# Nanobody design against an Ignicoccus thioredoxin domain-containing protein

The target is a thioredoxin domain-containing protein from Ignicoccus.

Target sequence: MITSYEEFEEKIKEGVSVVVFTAEWVPASKRLVEKLVEYLENFKVKVIEVDVAMAPRVMSEERVFIIPTVKVYLNGKVVITQEDTTGNVAVDAEHLRRALKEVMKRKGVPLR

Starting nanobody, numbered sequentially along the chain: QVQLVESGGGLVQPGGSLRLSCAASRSSIRFSIVGWYRQAPGKERESVASHYVDGSIKYADSVKGRFTISRDNAKNTVYLQMNSLKPEDTAVYYCTTYDEVTKLYSWGQGTQVTVSS

Folding the sequences together gives this model.
Amino acid sequence: MITSYEEFEEKIKEGVSVVVFTAEWVPASKRLVEKLVEYLENFKVKVIEVDVAMAPRVMSEERVFIIPTVKVYLNGKVVITQEDTTGNVAVDAEHLRRALKEVMKRKGVPLR
Amino acid sequence: QVQLVESGGGLVQPGGSLRLSCAASRSSIRFSIVGWYRQAPGKERESVASHYVDGSIKYADSVKGRFTISRDNAKNTVYLQMNSLKPEDTAVYYCTTYDEVTKLYSWGQGTQVTVSS
Repeated sequence: MITSYEEFEEKIKEGVSVVVFTAEWVPASKRLVEKLVEYLENFKVKVIEVDVAMAPRVMSEERVFIIPTVKVYLNGKVVITQEDTTGNVAVDAEHLRRALKEVMKRKGVPLR
Repeated sequence: QVQLVESGGGLVQPGGSLRLSCAASRSSIRFSIVGWYRQAPGKERESVASHYVDGSIKYADSVKGRFTISRDNAKNTVYLQMNSLKPEDTAVYYCTTYDEVTKLYSWGQGTQVTVSS
């Protein structure tokens, strides 16, 4: 469980990190983490959960005010921000997966 | 953007009671999930109670049977009734809201509760 900004920075520093910003009072945000782990299982990516109550400094530094938010980092730099989830976690995860493939293809970053 | 102000904290003996209030302004909480979190010195912030729009309520195991969350949508206010208080309940208590339409969340600035003999 991430609790500090320093821990967060180390986890996203290298490679492709798919970060889901969650809250206990938004159950769909927690289910989205599980769905993304499933949908991205065969990709060379890290799926990371950041809970708003556990890591408030991360939320403020990354300017996250909407739950759920998904941010994808490439070597520590944000390249995708998704704030418009529908609440249907299968649809939301598939949308993120497609965006991930398109952006990484354009950047020449292999996902396998 | 909803603005939240907590009150009702203070010093109380073990076994005592306190009632916390959280006054919301600038936006209605009628269609928001509301809740209480707490943070003791040197510890992580933890959920205490949540009150959903559909009326369902969840409590942390450590407070079940002792704490009661309620809301008054007409007064735009959230409450936490805390009974049978223990020293381990000592913390800053934060009110929180989540607007299910805009998906925005907010925190209050907190109110201190100290349980000590």

All structures and binding effects described here are computed, and none has been measured.

## CDR3 against the target's loops

Round 1 makes the swap Y98G in the binder's CDR3. The tyrosine rests against target W25, V26 and I67 and hydrogen-bonds to the I67 backbone. The swap is predicted to diminish binding sharply. No reliable bound structure emerges, probably because glycine supplies neither the ring nor its hydroxyl.

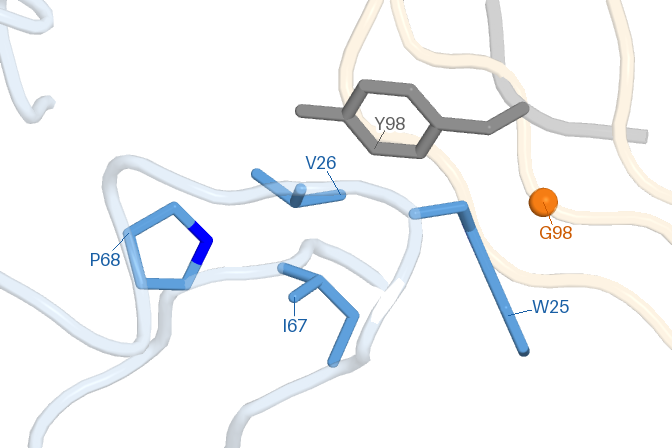
Y98G, with the old side chain in gray, the new residue in orange, and target W25, V26, I67 and P68 in blue. Throughout, dashed lines are the polar contacts of just the one model drawn; the text counts only contacts that most of the models share.

Round 2 tries L104P, replacing a CDR3 leucine that lies against target F65 and I66. Predicted binding is greatly diminished, and the complex cannot be modelled with confidence. Proline may distort the stretch where binder K103 and Y105 pair with the target's backbone. The starting design stays.

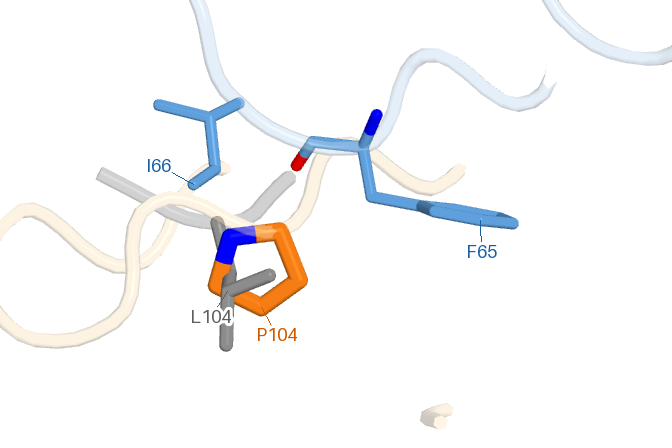
L104P beside target F65 and I66.

## CDR1 and CDR2 near target W25

In round 3, Y52M replaces a CDR2 tyrosine that only grazes target W25. This is predicted to boost binding greatly, giving a new best design so far. Methionine also just grazes W25, but binder S50 now touches and hydrogen-bonds to that tryptophan. Binder Y105 trades target V64 for A23, and binder E44 leaves target M54. The benefit may therefore be indirect, arising from how the binder settles.

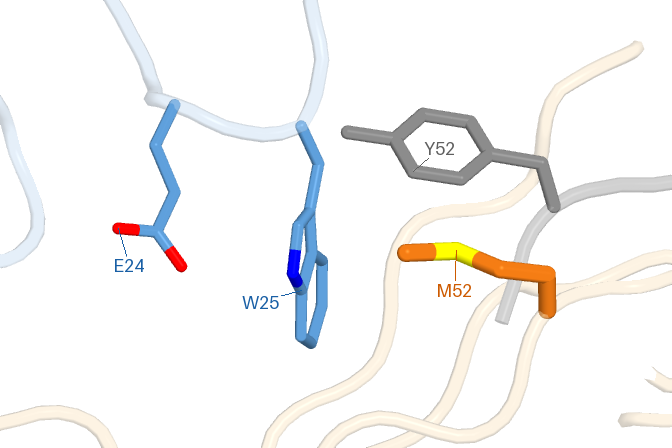
Y52M near target E24 and W25.

Round 4 introduces G35P at a CDR1 glycine that brushes target W25. The swap is predicted to diminish binding severely and is dropped. With no dependable model of the complex, one can only suggest that proline crowds the site or disturbs the binder's strand.

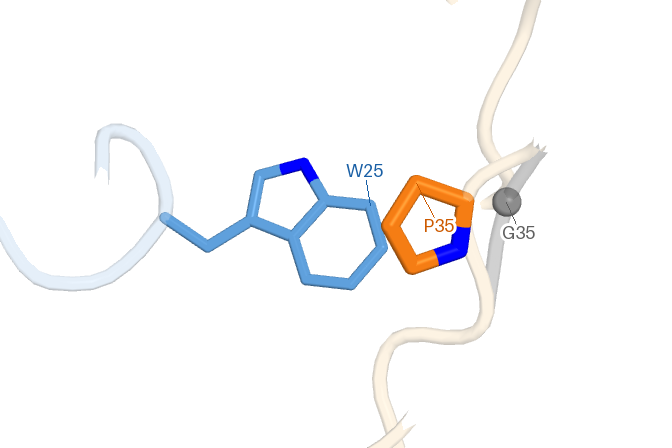
G35P near target W25, with the variant laid onto the earlier design's pose.

Round 5 makes M52I, where methionine lightly touches target W25. Predicted binding is much diminished, so methionine stays. Isoleucine makes no lasting target contact, while binder Y98 gains packing with target I67 and binder Y105 loses target A23. These small shifts do not explain so large an effect.

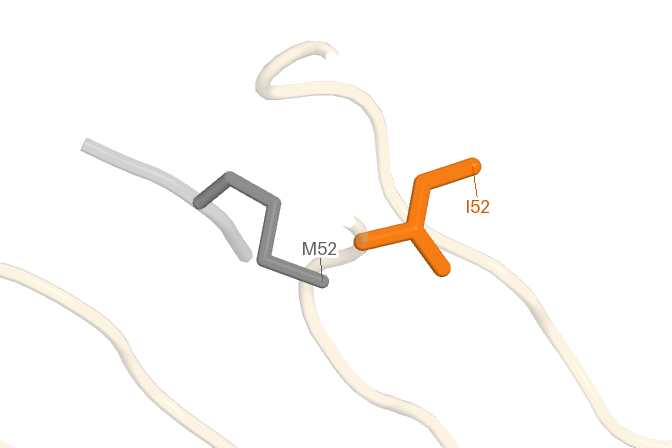
M52I, with the old binder laid onto the new pose and no target residue close enough to draw.

## CDR3 along target F65 to I67

Round 6 tests Y105I. This CDR3 tyrosine contacts target A23, W25, V52, M59 and I67, and its backbone hydrogen-bonds to that of target F65. The swap is predicted to diminish binding greatly and is not kept. Isoleucine retains W25, I67 and the backbone bond but loses the rest. Binder S50 also releases target W25, although binder W107 picks up W25 and M59. A side chain branched so near the backbone may fit this hydrophobic patch poorly.

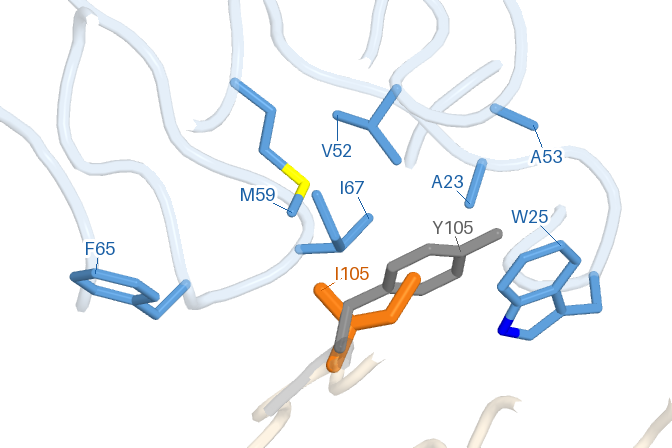
Y105I among target A23, W25, V52, M59, F65 and I67.

Round 7 brings K103R to a CDR3 lysine whose only contact is a backbone hydrogen bond with target I67. Arginine is predicted to boost binding and joins the best design so far. It keeps that bond, lies against target I66 and T85, and hydrogen-bonds to the backbones of target P68 and E83. Its broad guanidinium group suits backbone carbonyls, which may help in this particular design.

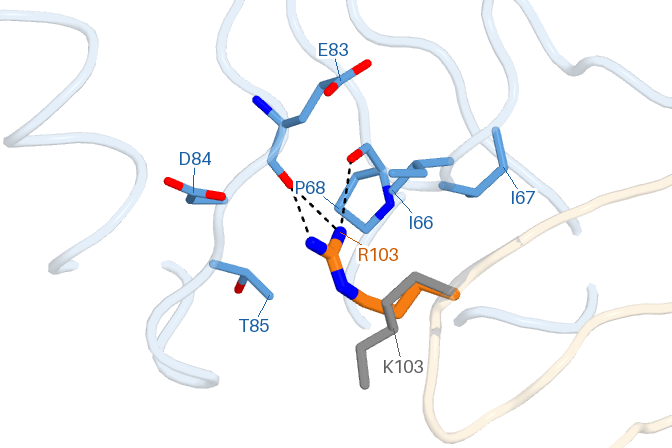
K103R with target I66, I67, P68, E83 and T85.

In round 8, Y98P replaces the ring that meets target W25 and V26 and the hydroxyl that reaches the I67 backbone. Binding is predicted to diminish steeply, so tyrosine remains. No trustworthy bound arrangement is found, plausibly because proline cannot replace either interaction.

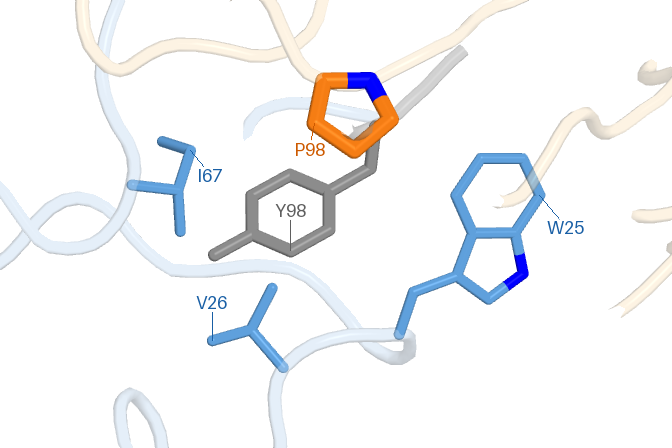
Y98P near target W25, V26 and I67, with the variant laid onto the earlier design's pose.

Round 9 makes L104I, where leucine now leans on target F65. Predicted binding is essentially unchanged, and the swap is not adopted. Isoleucine skims target F65 and I66, while binder Q1 gains contact with F65. Close packing by this side chain seems to matter little.

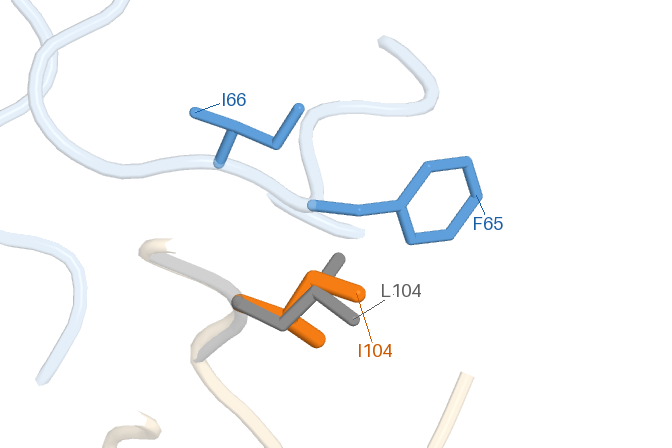
L104I beside target F65 and I66.

Round 10 combines M52Y, D99N, L104I and Y105L. Beforehand, binder M52 grazes target W25, D99 in CDR3 has no stable contact, and L104 touches target F65. Binder Y105 meets target A23, W25, V52, M59 and I67 and pairs with the F65 backbone. Together the swaps are predicted to boost binding, and all four are carried forward.

Binder L105 keeps target V52, M59, I67 and the backbone bond, suggesting that leucine reaches this patch better than isoleucine. Binder Y52 and I104 touch the target only lightly, and N99 makes no steady contact. Binder E44 regains target M54, while R103 loses its bond to target P68. No single swap can take the credit, but methionine at 52 is evidently dispensable here.

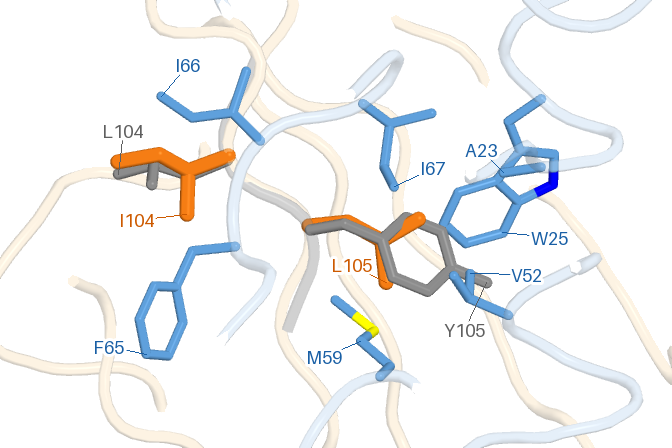
Y105L and L104I with target A23, W25, V52, M59, F65, I66 and I67.

Round 11 tries Y98L, with the tyrosine still against target W25 and V26 and bonded to the I67 backbone. Leucine is predicted to diminish binding heavily and is discarded. The complex has no convincing model, which suggests that hydrophobic bulk cannot substitute for a flat ring bearing a hydroxyl.

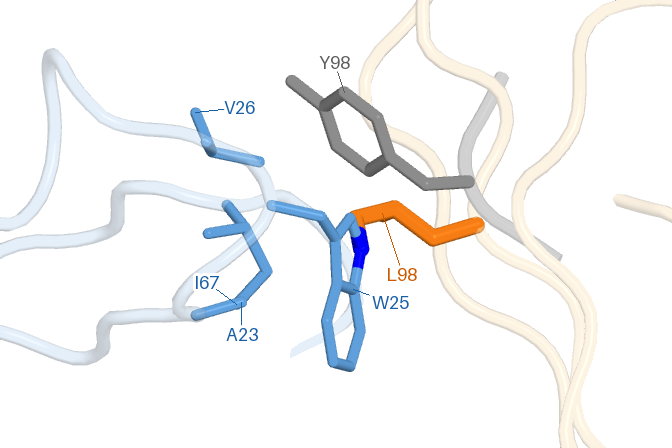
Y98L near target A23, W25, V26 and I67.

## The CDRs around target W25 and I66

Round 12 combines I33T, Y52F, R103K and I104L. Binder I33, in CDR1, sits against target W25, which Y52 brushes. Binder R103 touches target I66 and T85 and bonds to the I67 and E83 backbones, while I104 skims target F65 and I66. The set is predicted to diminish binding greatly and is rejected.

Binder T33 and F52 keep their predecessors' contacts, K103 retains only the bond to target I67, and L104 packs more closely. Binder S50 loses target W25, while binder R45, Y98 and L105 gain packing with target A53, I67 and W25, respectively. This round alone cannot assign the blame.

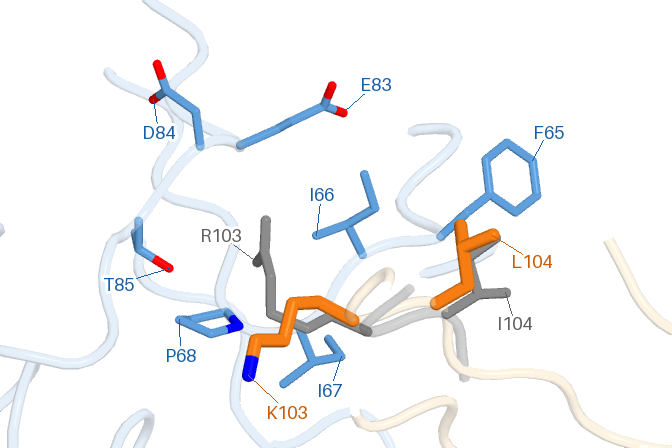
R103K and I104L with target F65, I66, I67, E83 and T85.

Round 13 applies I33T alone to the isoleucine lying against target W25. Predicted binding is sharply diminished, so isoleucine stays, and this swap could account for the previous result. Threonine still touches W25, and no other contact changes. A smaller, polar side chain probably makes a poorer partner for the indole ring.

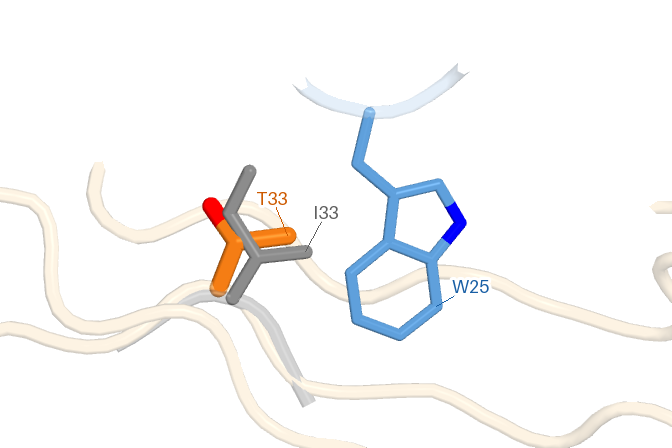
I33T against target W25.

Round 14 makes I104R, where isoleucine has glancing contact with target F65 and I66. Binding is predicted to hold about level, and the best design so far stands. Arginine skims the same pair, so its charge can probably remain in solvent.

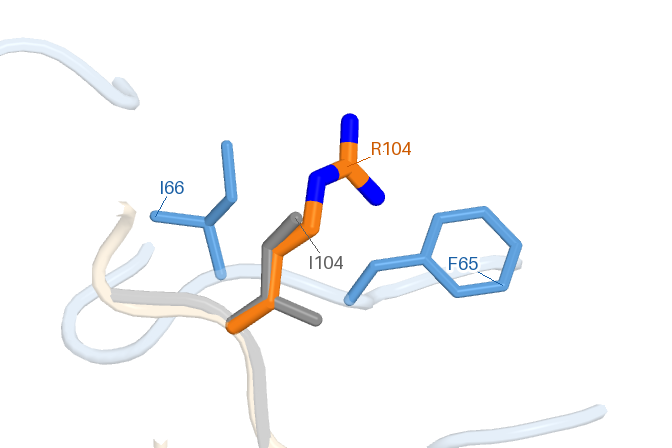
I104R beside target F65 and I66.

In round 15, I33M alters the CDR1 contact with target W25. Methionine is predicted to diminish binding and is not retained. It still meets W25, but binder S50 loses that residue, and binder R45, Y98 and L105 gain the same contacts as in round 12. Isoleucine's compact, nonpolar shape may suit the tryptophan better than a long, flexible chain.

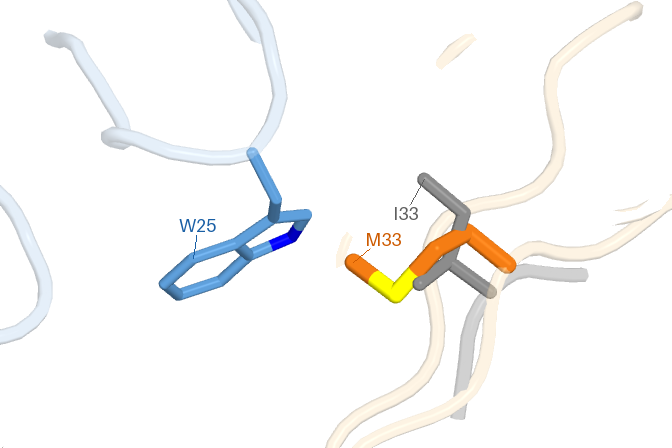
I33M against target W25.

Round 16 tests R103K alone, replacing the arginine that contacts target I66 and T85 and the I67 and E83 backbones. Predicted binding barely moves, and arginine stays. Lysine keeps only the I67 bond, so arginine's advantage in round 7 appears to depend on the surrounding design. Its bond to target P68, absent since round 10, may be the difference.

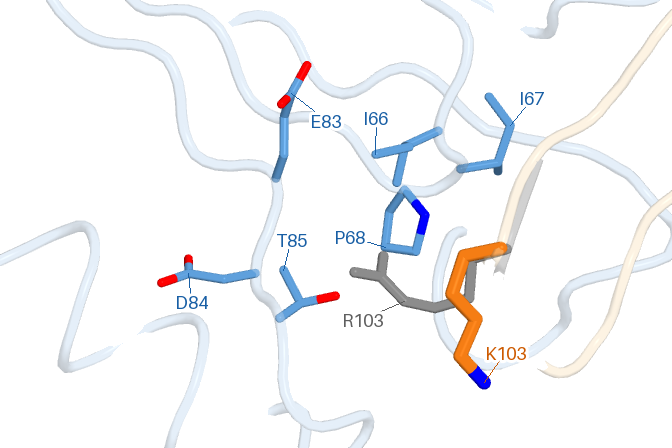
R103K with target I66, I67, P68, E83 and T85.

## The whole interface

The overall best design comes from round 10. It differs from the start by D99N, K103R, L104I and Y105L, which together are predicted to boost binding greatly.

Final sequence: QVQLVESGGGLVQPGGSLRLSCAASRSSIRFSIVGWYRQAPGKERESVASHYVDGSIKYADSVKGRFTISRDNAKNTVYLQMNSLKPEDTAVYYCTTYNEVTRILSWGQGTQVTVSS

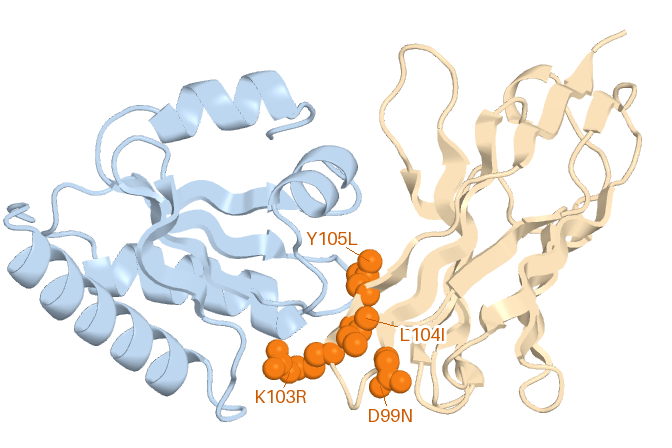
The final complex, with the target pale blue, the binder pale orange, and side chains that differ from the start as orange spheres.

The predictions favor a binder that surrounds target W25. Tyrosine at binder position 98 offers a ring and a hydrogen bond to the target I67 backbone, and isoleucine at 33 adds compact, nonpolar packing. Binder Y37, S50 and T96 also meet the tryptophan, though no swap tests them.

They also favor backbone pairing of binder positions 103 and 105 with target I67 and F65. Leucine or tyrosine at 105 covers target V52, M59 and I67, and arginine at 103 matches or betters lysine. Between them, position 104 accepts leucine, isoleucine or arginine. Position 52 seems to depend on context, with methionine and tyrosine each appearing in a favored design.

In the binder, the predictions argue against replacing Y98, placing threonine or methionine at 33, using isoleucine at 52 or 105, and introducing proline at 35 or 104.